The target is the bleomycin resistance protein from Rhodobacterales.

Target sequence: MEQTSQTVTIRPAIPVVRIFDLQKARDYYIDYLGFSLDWEYQHEEDLPIYMQISRSGCILHLSEHHGDATPGSTCFVPIDNAMALHAELGEKRYRNIKPALDAMPWGLQITVTDPFGNRLRFCEQRSRGS

Starting binder sequence: GESLSEKVRRLFGEIIDQLLEILAEVDPEDDDLKTRVSVNIMLKRKMRGEILARIRAGEDEDEIDEFLERVMKRSRKQVRENRRLLAEAKARNQ

Modelled complex:
Amino acid sequence: MEQTSQTVTIRPAIPVVRIFDLQKARDYYIDYLGFSLDWEYQHEEDLPIYMQISRSGCILHLSEHHGDATPGSTCFVPIDNAMALHAELGEKRYRNIKPALDAMPWGLQITVTDPFGNRLRFCEQRSRGS
Amino acid sequence: GESLSEKVRRLFGEIIDQLLEILAEVDPEDDDLKTRVSVNIMLKRKMRGEILARIRAGEDEDEIDEFLERVMKRSRKQVRENRRLLAEAKARNQ
Repeated sequence: MEQTSQTVTIRPAIPVVRIFDLQKARDYYIDYLGFSLDWEYQHEEDLPIYMQISRSGCILHLSEHHGDATPGSTCFVPIDNAMALHAELGEKRYRNIKPALDAMPWGLQITVTDPFGNRLRFCEQRSRGS
Repeated sequence: GESLSEKVRRLFGEIIDQLLEILAEVDPEDDDLKTRVSVNIMLKRKMRGEILARIRAGEDEDEIDEFLERVMKRSRKQVRENRRLLAEAKARNQ
């Protein structure tokens, strides 16, 4: 007979990102960054939207609601292939901007800034023997 | 009669109670549906508070009541959608 101790499992956080314009958010996160819209809530036409978007294992909430999140947030987002993402974003040319591919001591990093000042730092982290 | 504040509390109470019933039936392992319903509840509580604050500030009650009715129409649709999603999830789990 096995007795288990009480434990706590903490699952990955879902960042809440502050947005100010739904169409600009869709253009940036869905069309440019390749996220999918999972669901959205809106109390009434022209009122703030709250939505969940995802790509692979990355889940974000985007909120137009005042107070849900601080504008200008930054998320560190591990990825498996920075070269491929860099090529994808370069092809799409959001507002004719090509993001830099930065070689950092911890890996290859692409930092992008959304129309609202929020940043995502996509990083293929350095692996031993790679 | 019912005051506008009492109407706001009653209508949002009905919506929130229905969403709580849905949440109680979601599979404990279905994080996505639990999160989706939980966020809907959170947003309804926030909107209720905002409307009550407008009433306390003395804003035009006829305009608030018209707004409330539009919000409730959409809220009822959101409850129906969440019920549909719950039923679909249960069917998949047999």

All structures and outcomes come from a computational model, and none is confirmed by experiment.

## Lysine at position 47

With lysine in place of the binder's Met47, the complex shows impaired predicted binding relative to the starting design. Both side chains rest against the target's His43, so the contact alone does not explain the drop. Lysine does bring a charge where methionine has none, which may be costly if the interface shields it from water. The starting design is retained.

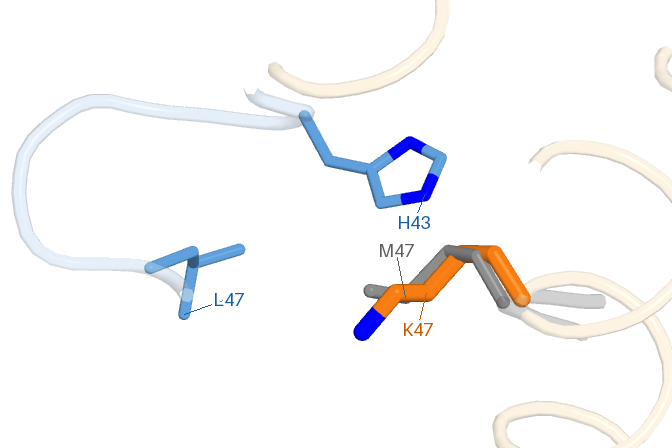
Lysine (new side chain, orange) in place of the binder's Met47 (old side chain, gray), with target residues His43 and Leu47 in blue. Only one of the repeated predictions is pictured each time, with dashes for its possible hydrogen bonds; the description keeps to bonds found in a majority of the models.

## Phenylalanine at position 37

Given phenylalanine in place of the binder's Val37, the model expects essentially unaltered binding. Valine only grazes the target's Tyr41, and the larger ring does no more, suggesting a position peripheral to the interface. Elsewhere, the binder's Arg74 trades its packing against target Glu44 for Gln42, and binder Gln78 leaves Tyr41. The swap is not kept.

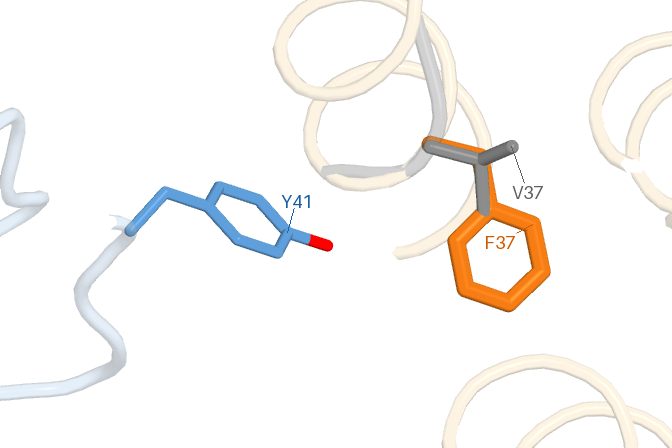
Phenylalanine in place of binder Val37, with target Tyr41.

## Aspartate at position 43

The variant with aspartate in place of the binder's Leu43 is predicted to bind less tightly than the starting design. Leucine nestles among the target's Tyr41, Tyr50 and His65 and makes a backbone hydrogen bond with target His43. Aspartate touches and hydrogen-bonds to His43 but gives up the other rings, and the binder's Asp32, Arg36 and Met42 also lose contacts. A short, charged side chain probably suits this aromatic surface poorly. Leu43 stays.

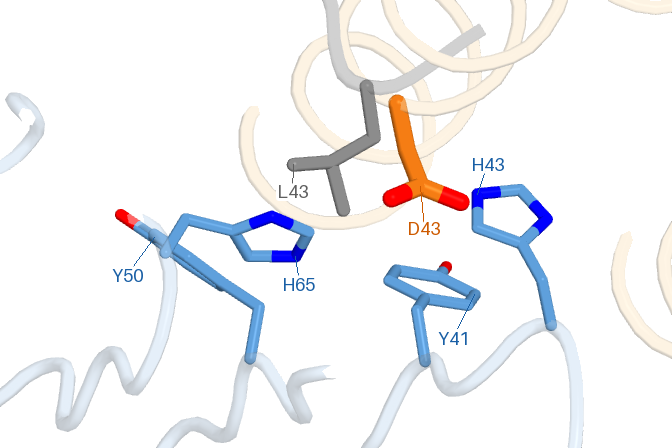
Aspartate in place of binder Leu43, with target Tyr41, His43, Tyr50 and His65.

## Leucine at position 46

With leucine in place of its Lys46, the binder's computed affinity moves downward. Lysine forms a salt bridge with the target's Asp68 and a hydrogen bond to the backbone of target His66. The leucine side chain can make neither and finds no lasting partner, so this site appears to reward a long, positively charged residue. Lys46 is retained.

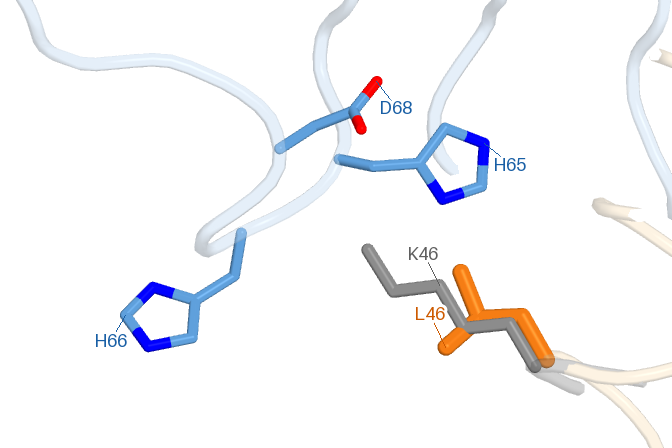
Leucine in place of binder Lys46, with target His65, His66 and Asp68.

## Valine at position 36

Per the model, valine in place of the binder's Arg36 probably lowers affinity. Arginine lies against the target's Trp39 and Tyr41. Valine keeps the Trp39 contact and a backbone hydrogen bond to Tyr41, but no longer packs against that tyrosine, plausibly because it is too short to span both rings. The hydrogen bond from binder Asp32 to target Gln52 also disappears. The swap is discarded.

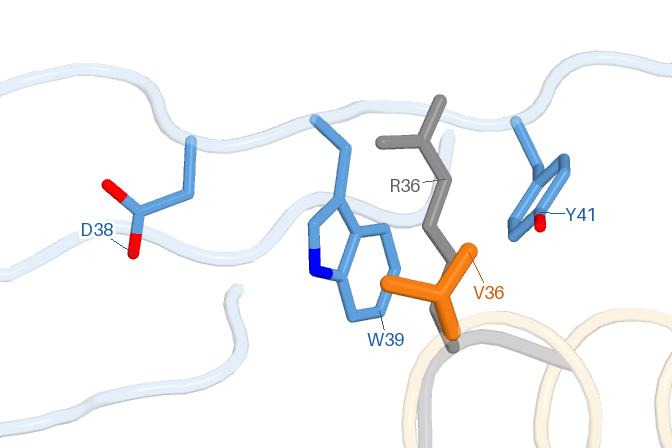
Valine in place of binder Arg36, with target Asp38, Trp39 and Tyr41.

## Leucine at position 67

Bearing leucine in place of Phe67, in its third helix, the binder is predicted to bind more strongly. Phenylalanine touches the target's Leu47, whereas leucine lies against target Glu44, and the binder's Met47 takes over the Leu47 contact. The smaller side chain may let neighboring residues settle more closely onto this target loop. This variant becomes the best design so far.

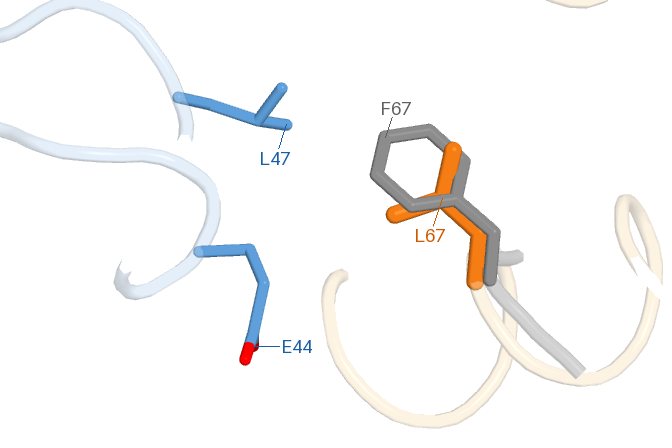
Leucine in place of binder Phe67, with target Glu44 and Leu47.

## Valine at position 67

With valine in place of the binder's new Leu67, the modelled complex shows impaired binding. Leucine reaches the target's Glu44, but valine makes no consistent contact with the target, and the salt bridge from binder Arg74 to Glu44 is also lost. Valine, a carbon shorter, probably cannot cross the gap. Leu67 is carried forward.

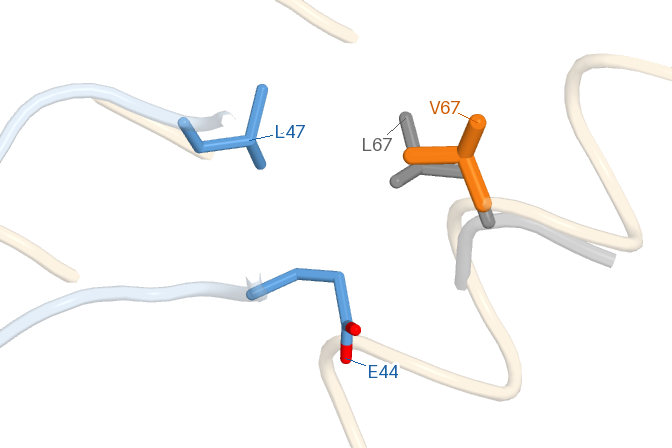
Valine in place of binder Leu67, with target Glu44 and Leu47.

## Phenylalanine at position 39

Given phenylalanine in place of the binder's Val39, the model expects greatly diminished binding. Valine, in the second helix, fits among the target's Trp39, Tyr41 and Tyr50. The variant cannot be placed reliably on the target, so there are no new contacts to interpret. One reasonable inference is that the space between these rings is too small for another ring. Val39 stays.

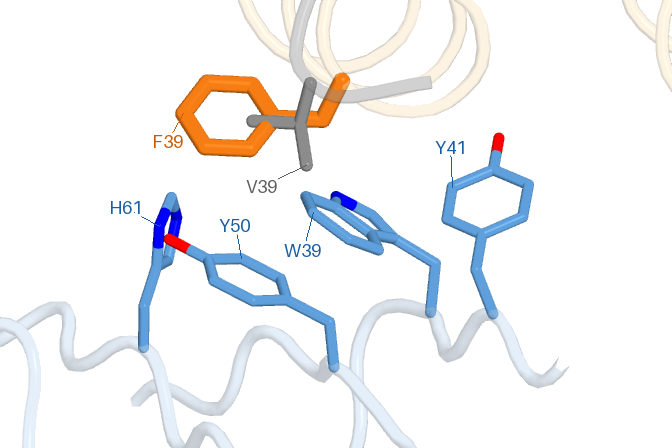
Phenylalanine in place of binder Val39, with target Trp39, Tyr41, Tyr50 and His61.

## Serine at position 40

The variant with serine in place of the binder's Asn40 is expected to bind less tightly than the best design so far. Both residues touch the target's Tyr41, although serine has less surface to offer. The only contact lost is elsewhere, the salt bridge between binder Arg74 and target Glu44, and the cause of the decline remains unclear. Asn40 is retained.

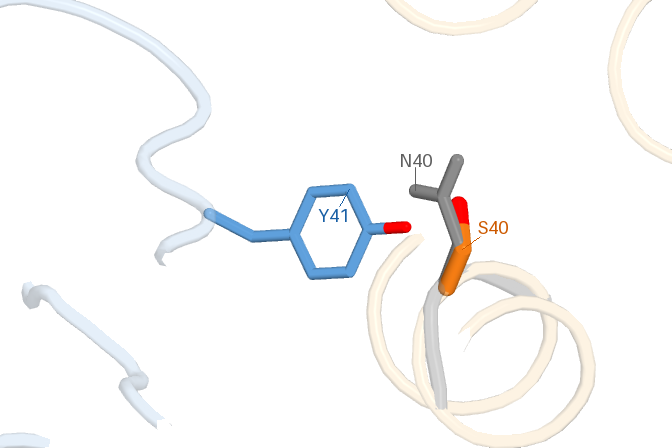
Serine in place of binder Asn40, with target Tyr41.

## Lysine at position 43

With lysine in place of its Leu43, the binder's predicted affinity moves sharply downward. Leucine fills the space beside the target's Tyr41, Tyr50 and His65, whereas the lysine variant yields no trustworthy arrangement of the complex. Taken with the aspartate result, this suggests that the aromatic patch disfavors a charge of either sign. The swap is discarded.

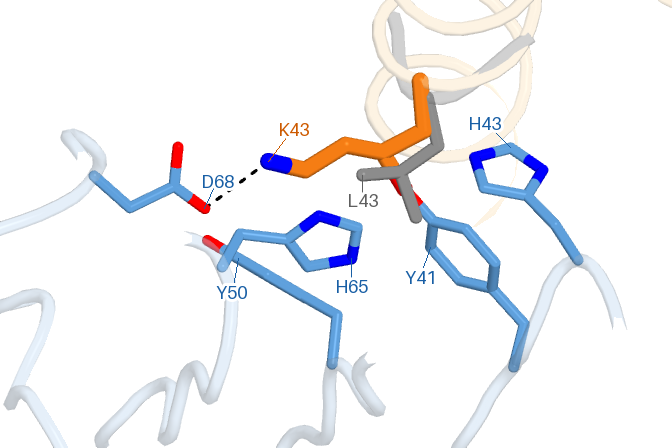
Lysine in place of binder Leu43, with target Tyr41, His43, Tyr50, His65 and Asp68.

## Arginine at position 47

Per the model, arginine in place of the binder's Met47 probably lowers affinity by a large margin. Methionine now touches both His43 and Leu47 of the target, and arginine keeps only His43. Packing is also lost between binder Arg70 and target Glu44, and between binder Val71 and target His43. As with lysine, a long cationic side chain seems ill suited here. Met47 remains.

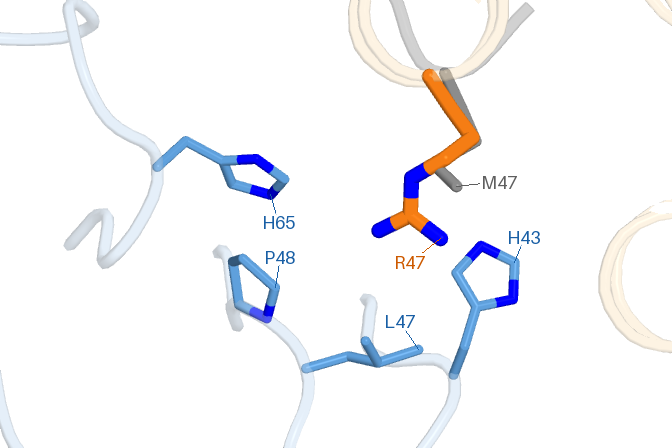
Arginine in place of binder Met47, with target His43, Leu47, Pro48 and His65.

## Asparagine at position 74

Bearing asparagine in place of Arg74, the binder is predicted to hold the target with about the same strength. Arginine lies against the target's Glu44 and forms a salt bridge with it. Asparagine instead hydrogen-bonds to Glu44 and to the backbone of target His43. These bonds may offset the lost charge pair, which appears dispensable. The design keeps Arg74.

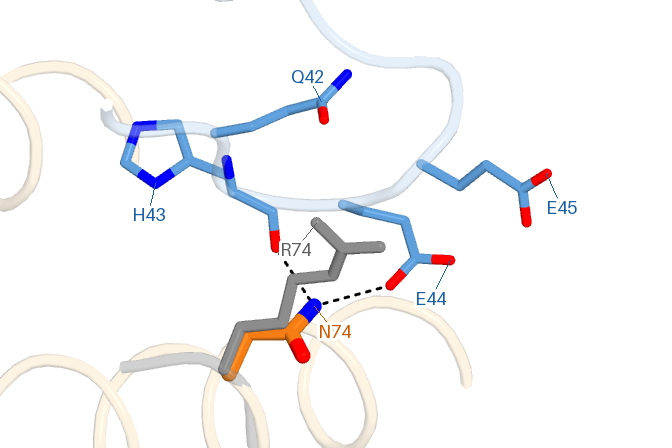
Asparagine in place of binder Arg74, with target Gln42, His43, Glu44 and Glu45.

## Isoleucine at position 47

With isoleucine in place of the binder's Met47, the complex shows improved predicted binding. Isoleucine keeps the contact with target His43 and exchanges target Leu47 for His65. The binder's Leu43 now packs against His43 but loses its backbone hydrogen bond to it. Binder Arg74 also loses its salt bridge to target Glu44, and binder Gln78 its hydrogen bond to the backbone of target Gln42.

The fit of a compact, branched, nonpolar side chain against the histidines may outweigh these polar losses, a reading consistent with the lysine and arginine results at this position. The variant, carrying Ile47 and Leu67, becomes the best design so far.

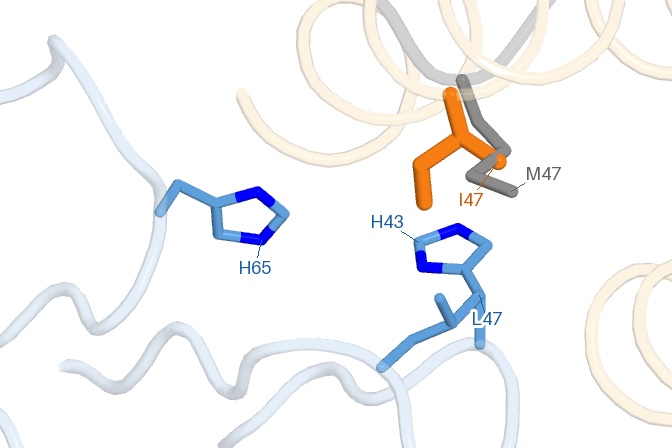
Isoleucine in place of binder Met47, with target His43, Leu47 and His65.

## Isoleucine at position 39

Given isoleucine in place of the binder's Val39, the model expects diminished binding. Isoleucine retains valine's contacts with the target's Trp39, Tyr41 and Tyr50 and adds His61. Binder Ile47 also reaches target Leu47, and binder Gln78 regains its bond to target Gln42. These gains do not explain the decline, although the phenylalanine result suggests that even one extra carbon could crowd the site. Val39 is retained.

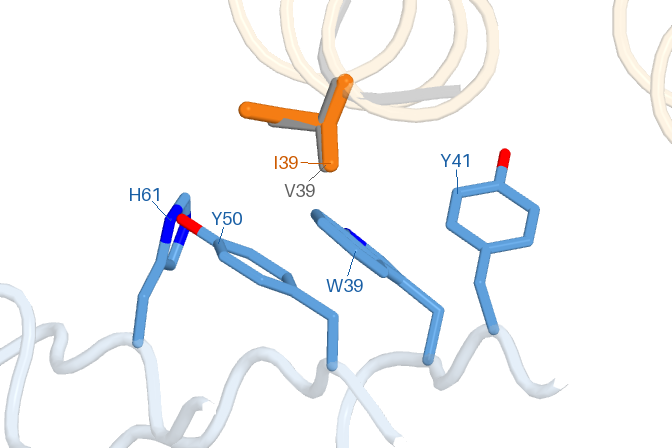
Isoleucine in place of binder Val39, with target Trp39, Tyr41, Tyr50 and His61.

## Glutamine at position 75

The variant with glutamine in place of the binder's Ser75 is predicted to bind far less tightly than the best design so far. Serine just brushes the target's His43, while glutamine hydrogen-bonds to its backbone. The binder's Leu43 and Gln78 recover their earlier hydrogen bonds, but binder Leu43 and Lys44 stop packing against His43, and Lys44 loses its hydrogen bond to it. The longer side chain may dislodge the histidine from a more favorable seat. Ser75 stays.

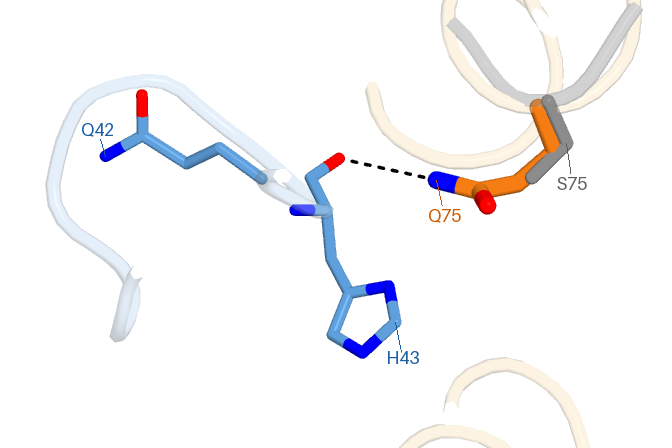
Glutamine in place of binder Ser75, with target Gln42 and His43.

## Lysine at position 43 alongside Ile47

With lysine in place of Leu43, now in the binder carrying Ile47, computed affinity moves steeply downward. Like leucine, lysine contacts the target's Tyr41, Tyr50 and His65. It adds a salt bridge to target Asp68 and trades packing against target His43 for a backbone hydrogen bond. Binder Gln78 regains its bond to target Gln42, while binder Val39 loses Tyr41. Burying a charge among the rings probably costs more than the new bonds return. Leu43 is retained.

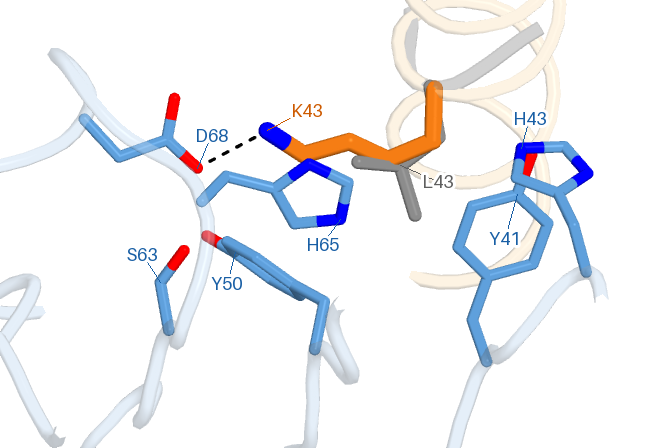
Lysine in place of binder Leu43, with target Tyr41, His43, Tyr50, Ser63, His65 and Asp68.

## Arginine at position 42

Per the model, arginine in place of the binder's Met42 probably boosts affinity. Methionine leans on the target's Tyr50, and arginine gives this up for a salt bridge with target Asp68. Lysine at position 43 reaches the same aspartate, but a charge at position 42 leaves the binder's Leu43 in the aromatic patch, which may account for the difference. The swap is kept.

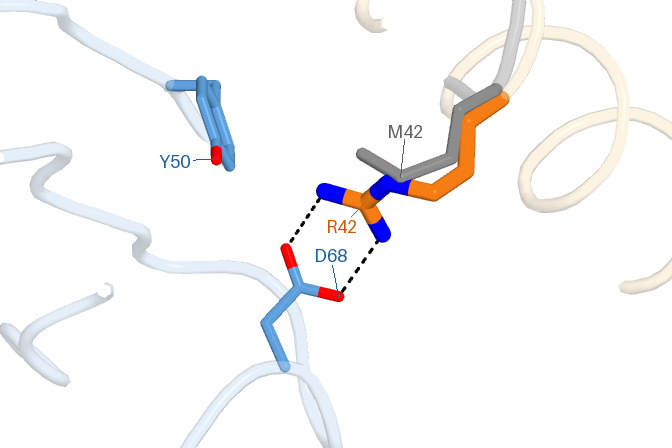
Arginine in place of binder Met42, with target Tyr50 and Asp68.

## The resulting design

The best design overall carries arginine in place of Met42, isoleucine in place of Met47 and leucine in place of Phe67. Its predicted binding is far better than that of the starting design, and its interface is modelled with confidence.

Final binder sequence: GESLSEKVRRLFGEIIDQLLEILAEVDPEDDDLKTRVSVNIRLKRKIRGEILARIRAGEDEDEIDELLERVMKRSRKQVRENRRLLAEAKARNQ

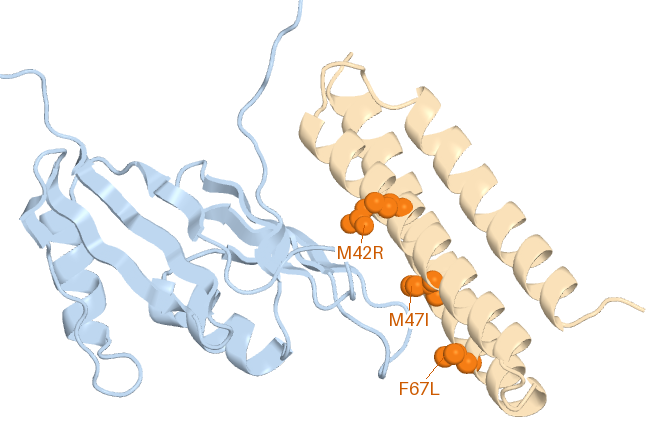
The whole final complex, with the target in pale blue, the binder in pale orange and side chains that differ from the start as orange spheres.

## What the predictions favor

The predictions favor a binder whose second helix sets modestly sized nonpolar side chains against the target's Trp39, Tyr41, His43, Tyr50 and His65: valine at 39, leucine at 43 and isoleucine at 47. Long basic residues suit the flanks, with binder Arg36 spanning target Trp39 and Tyr41, and binder Arg42 and Lys46 pairing with target Asp68. At binder position 40 asparagine is preferred to serine, and binder Lys44 helps hold target His43.

The binder's third helix covers the target loop around His43 and Glu44. Here the model prefers leucine at 67 to phenylalanine or valine, and serine at 75 to the longer glutamine, while 74 accepts arginine or asparagine. Salt bridges from binder Glu29 and Asp31 to target Arg11, and from binder Arg70 to target Glu44, are present, but no swap tests them directly.

The predictions disfavor charge at binder positions 43 and 47, added bulk at 39 and 75, and shorter nonpolar residues at 36 and 46. Extra contacts alone do not ensure better predicted binding, and a new salt bridge appears to help when it leaves the nonpolar center of the interface intact.